# Edits to a minibinder against a Paenibacillus amidase

This site poses two chemical problems at once: an exposed strand edge whose backbone needs hydrogen-bond partners, and a neighbouring hydrophobic surface, bordered by polar residues, that needs covering. The target is an N-acetylmuramoyl-L-alanine amidase from an unclassified Paenibacillus, possibly one domain of it, and the binder has 65 residues. Every structure and binding change here is a computed prediction, unconfirmed by measurement.

Target sequence: MFISFHGNSLDVTYPNRDKVNGSETYYSRSESLPLAQILHKHLVAGTGFKDNGVRSKSLHVTRETSMPAVLLEVGYLTNPGNETAMFTETLQNNLAREIVAGIYEYLGL

Starting binder: RLKVYAPVDPAAAPDDDPDESAAGAIVVQLESAPPPRLPFPGDPWRRERQSPEELERVILAALRQ

The two are predicted to dock like this:
């Protein structure tokens, strides 16, 4: 499996860009959907952020890989609450543990 | 056992476009799986050890990219 970790952001032109928050997971190919669903559950559990769901999007990293591939948007860096939390060791450690659990769950271990 | 791959020194990619590099990414597969076709062939990848604690550390490093 391929997993990309990223912080989301909105362009400076978006109205209320600082109010958009939450965790979301992207996949491109249908083979990646089961992985995306499992890891998204753990992403939300690890961050405690709003559940923005699993989304289909044609992204280079999730489209061009030869294996199940997802991009995890941890939270919005343009949201002060999300940004502050994302730079804490507490959130980072909780999220890392949850993603390990999600990887093992997907693999049936 | 798992095989875990993480990028080696994935600098040079724009921070605003995660689609353009291996920065913040990992590859995980079962030990029995054939060698993966890793994405971003211009970026070097390193195989990590596969204990749960080592996987957690690799993920922490990816989150900090």

The binder's second strand pairs with the target's M1 to F5, while its helix lies across target F5 and the helix spanning Q92 to L107. Each step edits the baseline, the best design so far, and only an improvement replaces it.

## Step 1: L60R and A62L

Flag on L60R with A62L: predicted affinity is about the same. On the binder helix, R60 trades leucine's packing against target Q92 and A96 for contact and a hydrogen bond with N93. L62 touches target F5, as alanine does. The polar gain may simply offset the lost packing.

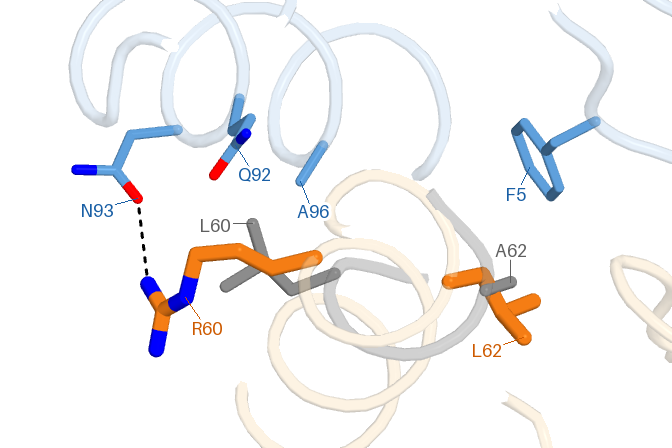
L60R and A62L near target F5, Q92, N93 and A96, with old side chains gray, new ones orange and target residues blue. Here and below, any dashes link polar atoms that lie close in one sampled model; the discussion ignores those that don't recur across predictions.

## Step 2: I26N and V27L

Evaluated together, I26N and V27L hurt predicted binding badly, leaving no reliable pose. In the baseline strand, I26 hydrogen-bonds to the backbone of target I3 and packs against I3 and F5, while V27 meets target F2 and M67. Both edits remove strand-favouring β-branching, and asparagine brings polarity to an oily patch; either could matter.

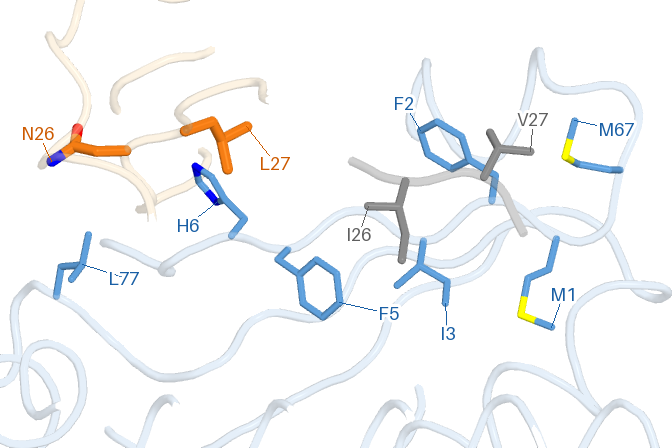
I26N and V27L laid onto the baseline pose, near target F2, I3, F5 and M67.

## Step 3: G24W and I26W

Predicted affinity class for G24W with I26W: severely compromised. The complex cannot be modelled with confidence. G24, in the loop entering the strand, normally makes a backbone hydrogen bond with target F5. Two indole rings probably overcrowd a place where the backbones must approach closely.

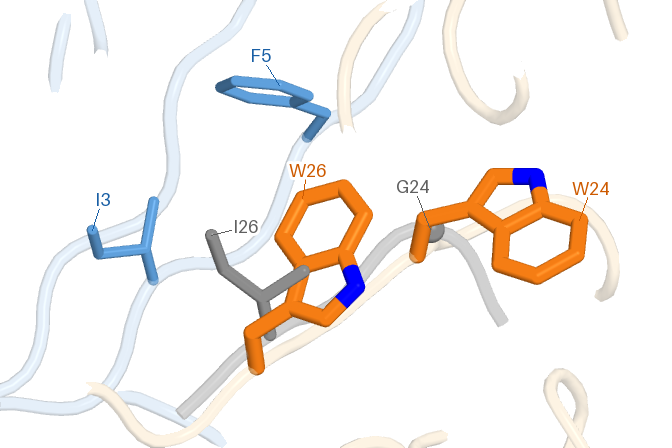
G24W and I26W beside target I3 and F5.

## Step 4: A23L and L60N

For the A23L, L60N variant, the computed result is a binding loss relative to the baseline. Loop residue 23, previously without steady contact, gains a backbone bond to target F5 and packs against F5 and H6. N60 hydrogen-bonds to target N93 but gives up Q92 and A96. Binder D16 and D17 reach target H60 and K57, while binder A25 leaves target S4. With so much gained, the contacts do not readily explain the loss.

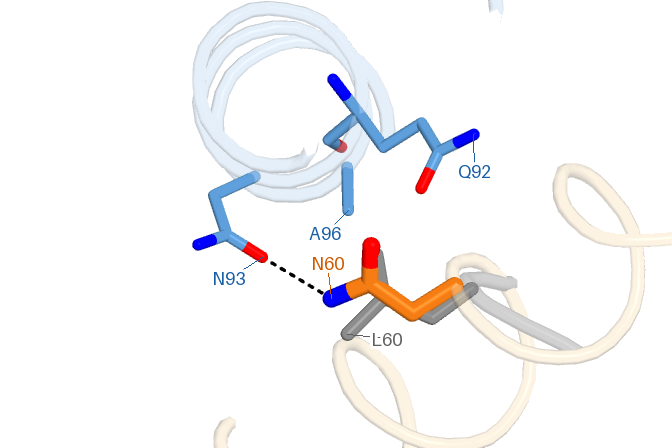
L60N among target Q92, N93 and A96.

## Step 5: V27I and I59F

Were the binder to take on V27I and I59F, a large loss of binding would be expected. I27 keeps valine's partners. On the helix, F59 retains target F5, A96 and I99 but exchanges V100 for L95. Binder I26 loses its packing on target I3, and binder A62 leaves target F5, suggesting that the ring displaces its neighbours.

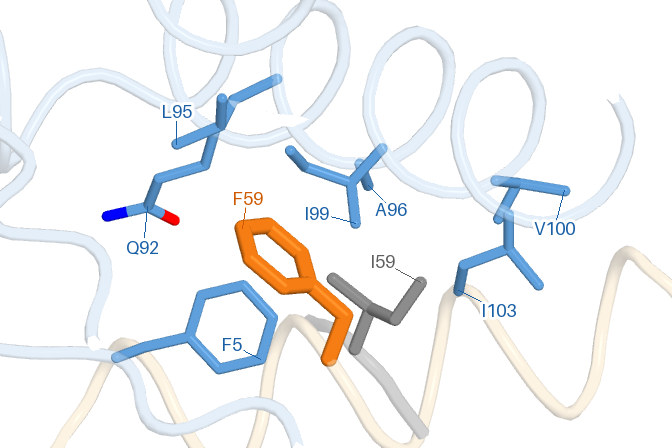
I59F against target F5, L95, A96, I99 and V100.

## Step 6: E31P and L60R

Flag on E31P with L60R: a predicted affinity gain. Loop residue 31 has no steady target contact in either form. R60 lies along target Q92 and N93, a polar rim suited to a long side chain with a charged tip. Binder P52 gains target Y104 and binder E56 gains R97 and V100, though binder L55 leaves I103. Proline may stiffen the loop, but neither edit is isolated. Both enter the baseline.

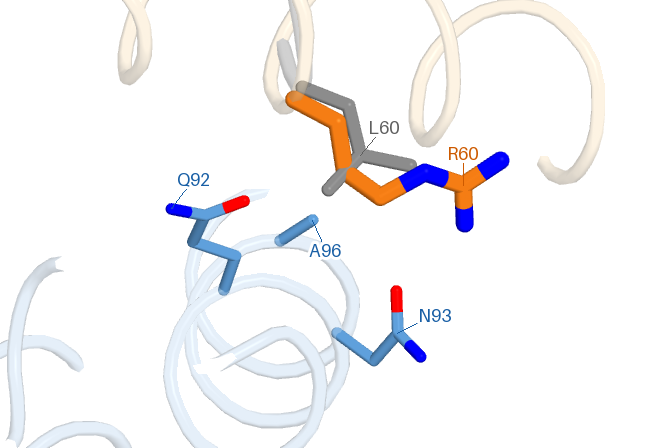
L60R beside target Q92, N93 and A96.

## Step 7: I26A and L63I

The combination of I26A and L63I sharply hurts predicted binding, and no dependable pose emerges. Alanine removes most of the side chain that covers target I3 and F5. Isoleucine reshapes the helix residue that meets target F5, Q92 and L95. The pair may loosen the cover over F5 from both sides.

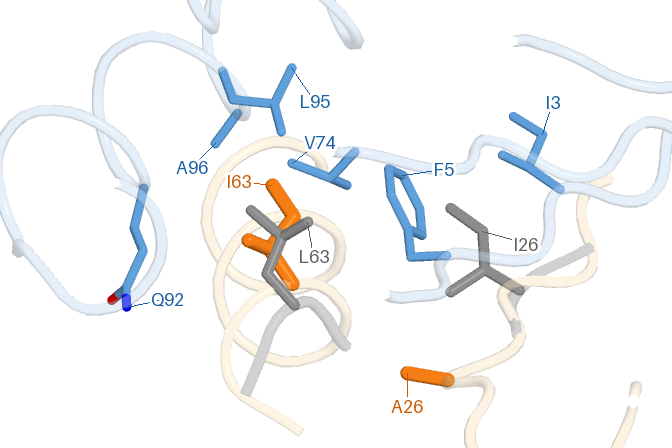
I26A and L63I around target I3, F5, Q92 and L95.

## Step 8: I26A and A62L

Predicted affinity class for I26A with A62L: severely compromised. Again the binder has no trustworthy placement. Both positions border target F5 in the baseline, but extra bulk on the helix apparently cannot replace what the strand loses. Since A62L is tolerated in step 1, suspicion falls on I26A.

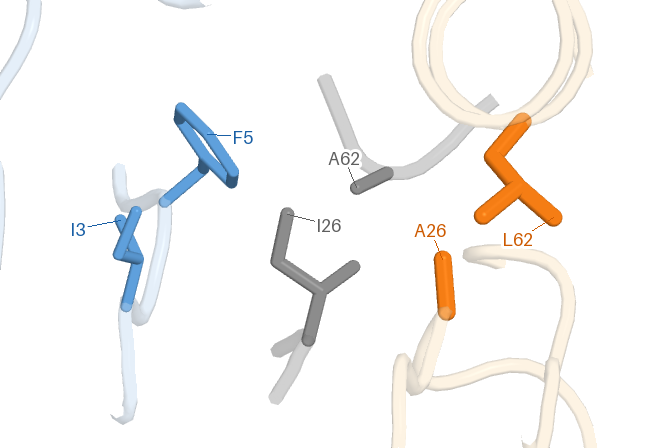
I26A and A62L laid onto the baseline pose, beside target I3 and F5.

## Step 9: A62L and L63I

With A62L and L63I, modelled binding falls below the baseline. L62 still touches target F5, and I63 adds A96 to leucine's partners. Binder E56 forms a salt bridge with target R97 but leaves V100. Contacts alone do not explain the decline, although isoleucine suits a helix less well. The pose survives both edits, further implicating I26A in steps 7 and 8.

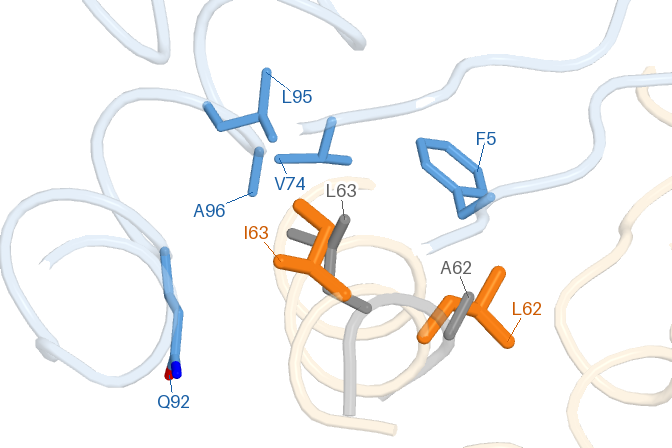
A62L and L63I near target F5, Q92, L95 and A96.

## Step 10: I26A and R60L

Were the binder to adopt I26A and R60L, predicted binding would drop steeply, with no credible pose. R60L replaces the arginine at target Q92 and N93 with a leucine that the starting design accommodates. The likelier cause is therefore the lost hydrophobic bulk at binder position 26.

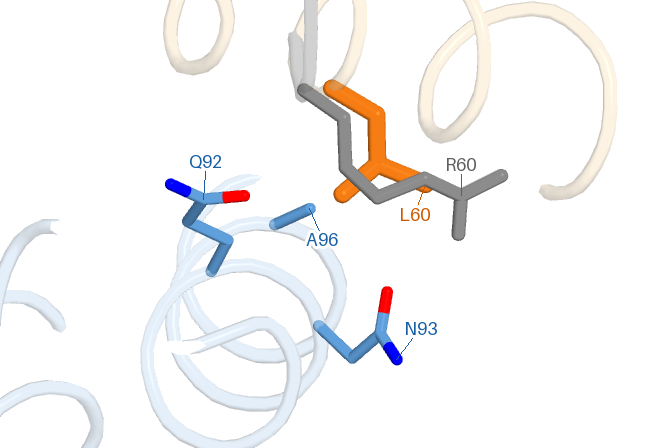
R60L near target Q92, N93 and A96.

## Step 11: A25S and P36I

Flag on A25S with P36I: a large predicted affinity loss. The model finds no convincing placement. Strand residue A25 normally rests against target F2 and S4, while loop residue P36 only grazes target M67. A hydroxyl may be costly to bury there, or removing proline may unsettle the loop.

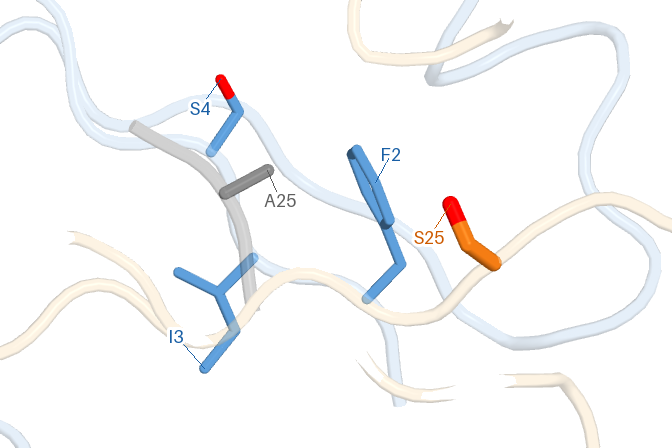
A25S laid onto the baseline pose, beside target F2, I3 and S4.

## Step 12: E56W and L63D

Evaluated as a pair, E56W and L63D greatly hurt computed binding. On the helix, W56 keeps target A96 and R97, loses V100, and gains packing and a hydrogen bond to the backbone at N93. D63 retains only target F5, losing Q92 and L95. A carboxylate against an aromatic ring is a plausible penalty, though tryptophan may contribute.

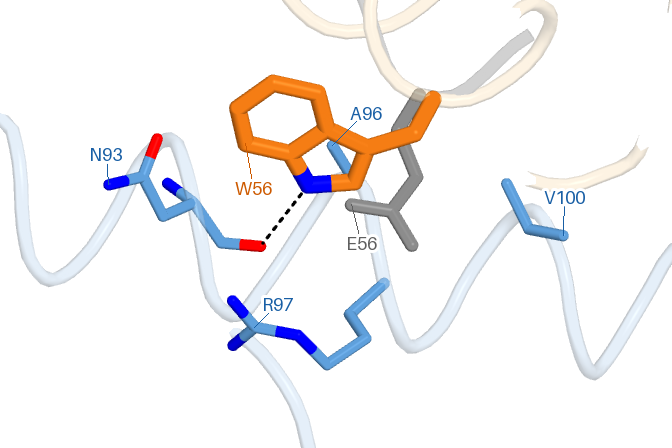
E56W against target N93, A96, R97 and V100.

## Step 13: I26V and R60T

Predicted affinity class for I26V with R60T: compromised. V26 preserves the backbone bond to target I3 but no longer packs against I3 or F5. T60 scarcely reaches target Q92, N93 and A96. Both edits shorten side chains, and new contacts, including a salt bridge from binder R64 to target E89, apparently fail to compensate.

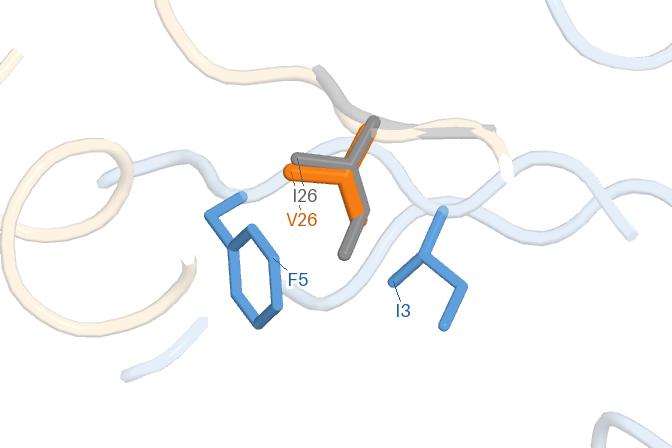
I26V beside target I3 and F5.

## Step 14: G24Y and R64H

The G24Y, R64H variant shows a predicted binding loss against the baseline. Y24 keeps the backbone bond to target F5, but its ring gains no packing. H64 only brushes target Q92, losing arginine's hydrogen bond. That lost bond, or reduced loop flexibility without glycine, could be responsible.

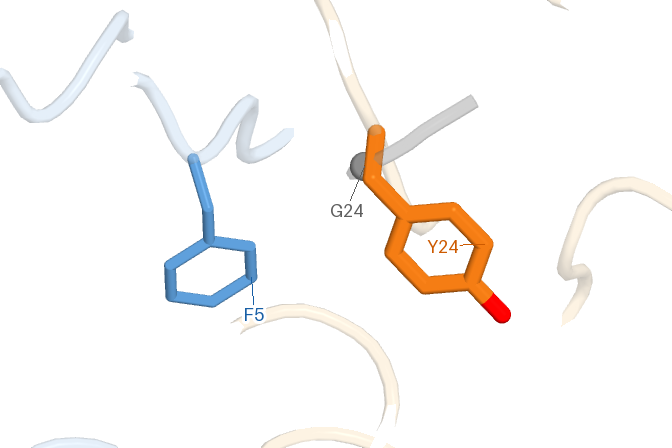
G24Y next to target F5.

## Step 15: L30P and R60T

Were the binder to take on L30P and R60T, binding would be expected to change little. Loop residue 30 nearly withdraws from target L107, and T60 again makes only glancing contact. The backbone of binder R37 gains a hydrogen bond to target S66. Either both lost contacts are dispensable or the effects cancel.

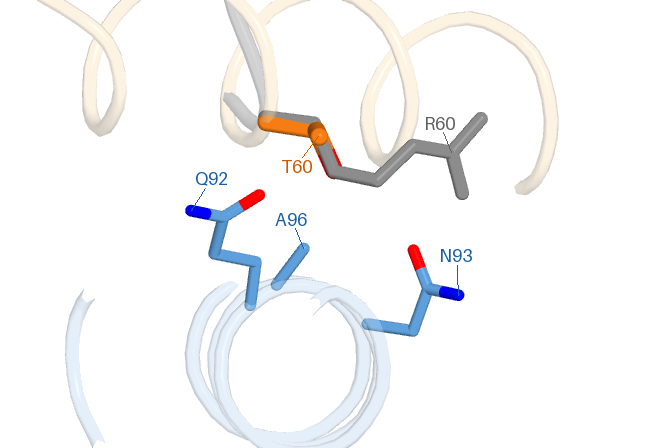
R60T near target Q92, N93 and A96.

## Step 16: A25P and P39R

Flag on A25P with P39R: a major predicted affinity loss. P25 still contacts target F2 and S4, but neighbouring binder G24 loses its backbone bond to F5, suggesting that proline distorts the strand. In the loop, R39 trades packing on target F2 and T65 for a hydrogen bond to H60 and a salt bridge with E64. Binder P18 and D19 also lose target contacts.

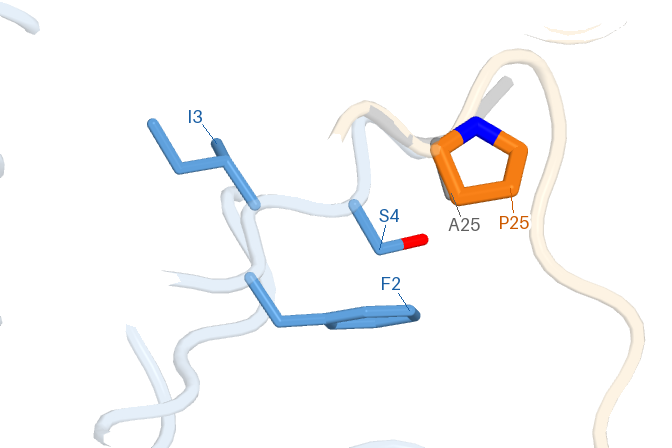
A25P against target F2, I3 and S4.

## Step 17: A6T and L30P

Together, A6T and L30P help predicted binding. Position 6, on the binder's first strand, has no steady target contact before or after. P30 again just skims target L107, while binder R37 bonds to target S66 and binder E20 meets target H60. The benefit may be indirect, with threonine favouring the strand and proline restraining the loop. Both edits join the baseline.

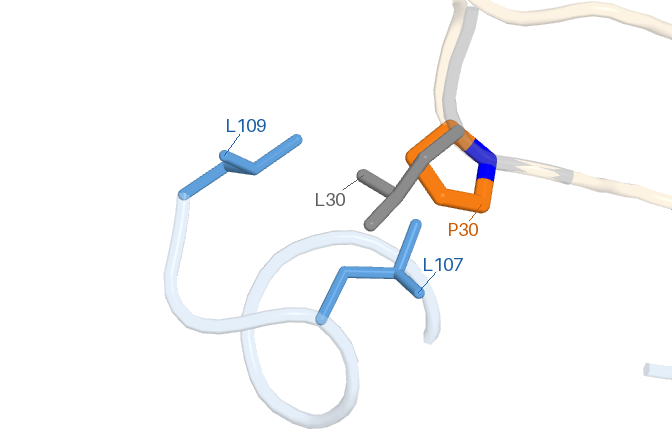
L30P near target L107 and L109.

## Step 18: G24V and I59L

For G24V with I59L, modelled binding is far below the baseline. V24 keeps its backbone bond, and L59 keeps target F5, A96 and I99. However, binder E20, E56 and R60 lose target H60, V100 and Q92 respectively. Altered shape at either edited site may shift the binder, but the contacts cannot say which.

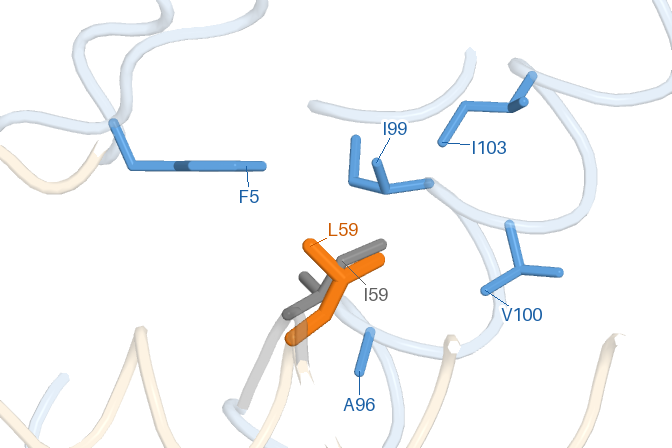
I59L among target F5, A96, I99, V100 and I103.

## The resulting design

The best design is that of step 17, carrying A6T, L30P, E31P and L60R. It is predicted to bind far better than the start, with a confidently modelled interface.

Final binder: RLKVYTPVDPAAAPDDDPDESAAGAIVVQPPSAPPPRLPFPGDPWRRERQSPEELERVIRAALRQ

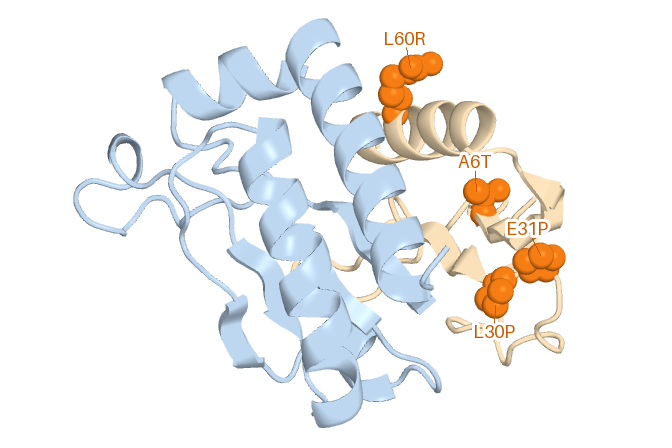
The final complex, with the target pale blue, the binder pale orange and side chains that differ from the start as orange spheres.

## What this target wants

The predictions favour an intact strand pairing, with binder G24, I26 and V28 bonded to the backbone of target F5, I3 and M1. Position 26 has the strongest evidence for its side chain: every variant that replaces isoleucine fares worse. Glycine at 24, alanine at 25 and valine at 27 are also favoured, and binder P39 and F40 help cover target F2.

On the helix, the models prefer aliphatic I59 and L63 around target F5, and long polar R60 and R64 toward the rim at target Q92 and N93. Position 60 has some latitude. Both predicted gains include a loop proline, at 30 or 31, with little or no target contact.

The predictions argue against bulk at 24, polarity or proline at 25, an aromatic ring at 59 and a charge at 63. Because edits come in pairs, these individual preferences remain inferences. Extra hydrogen bonds and salt bridges do not appear to make up for disturbed packing around target F5.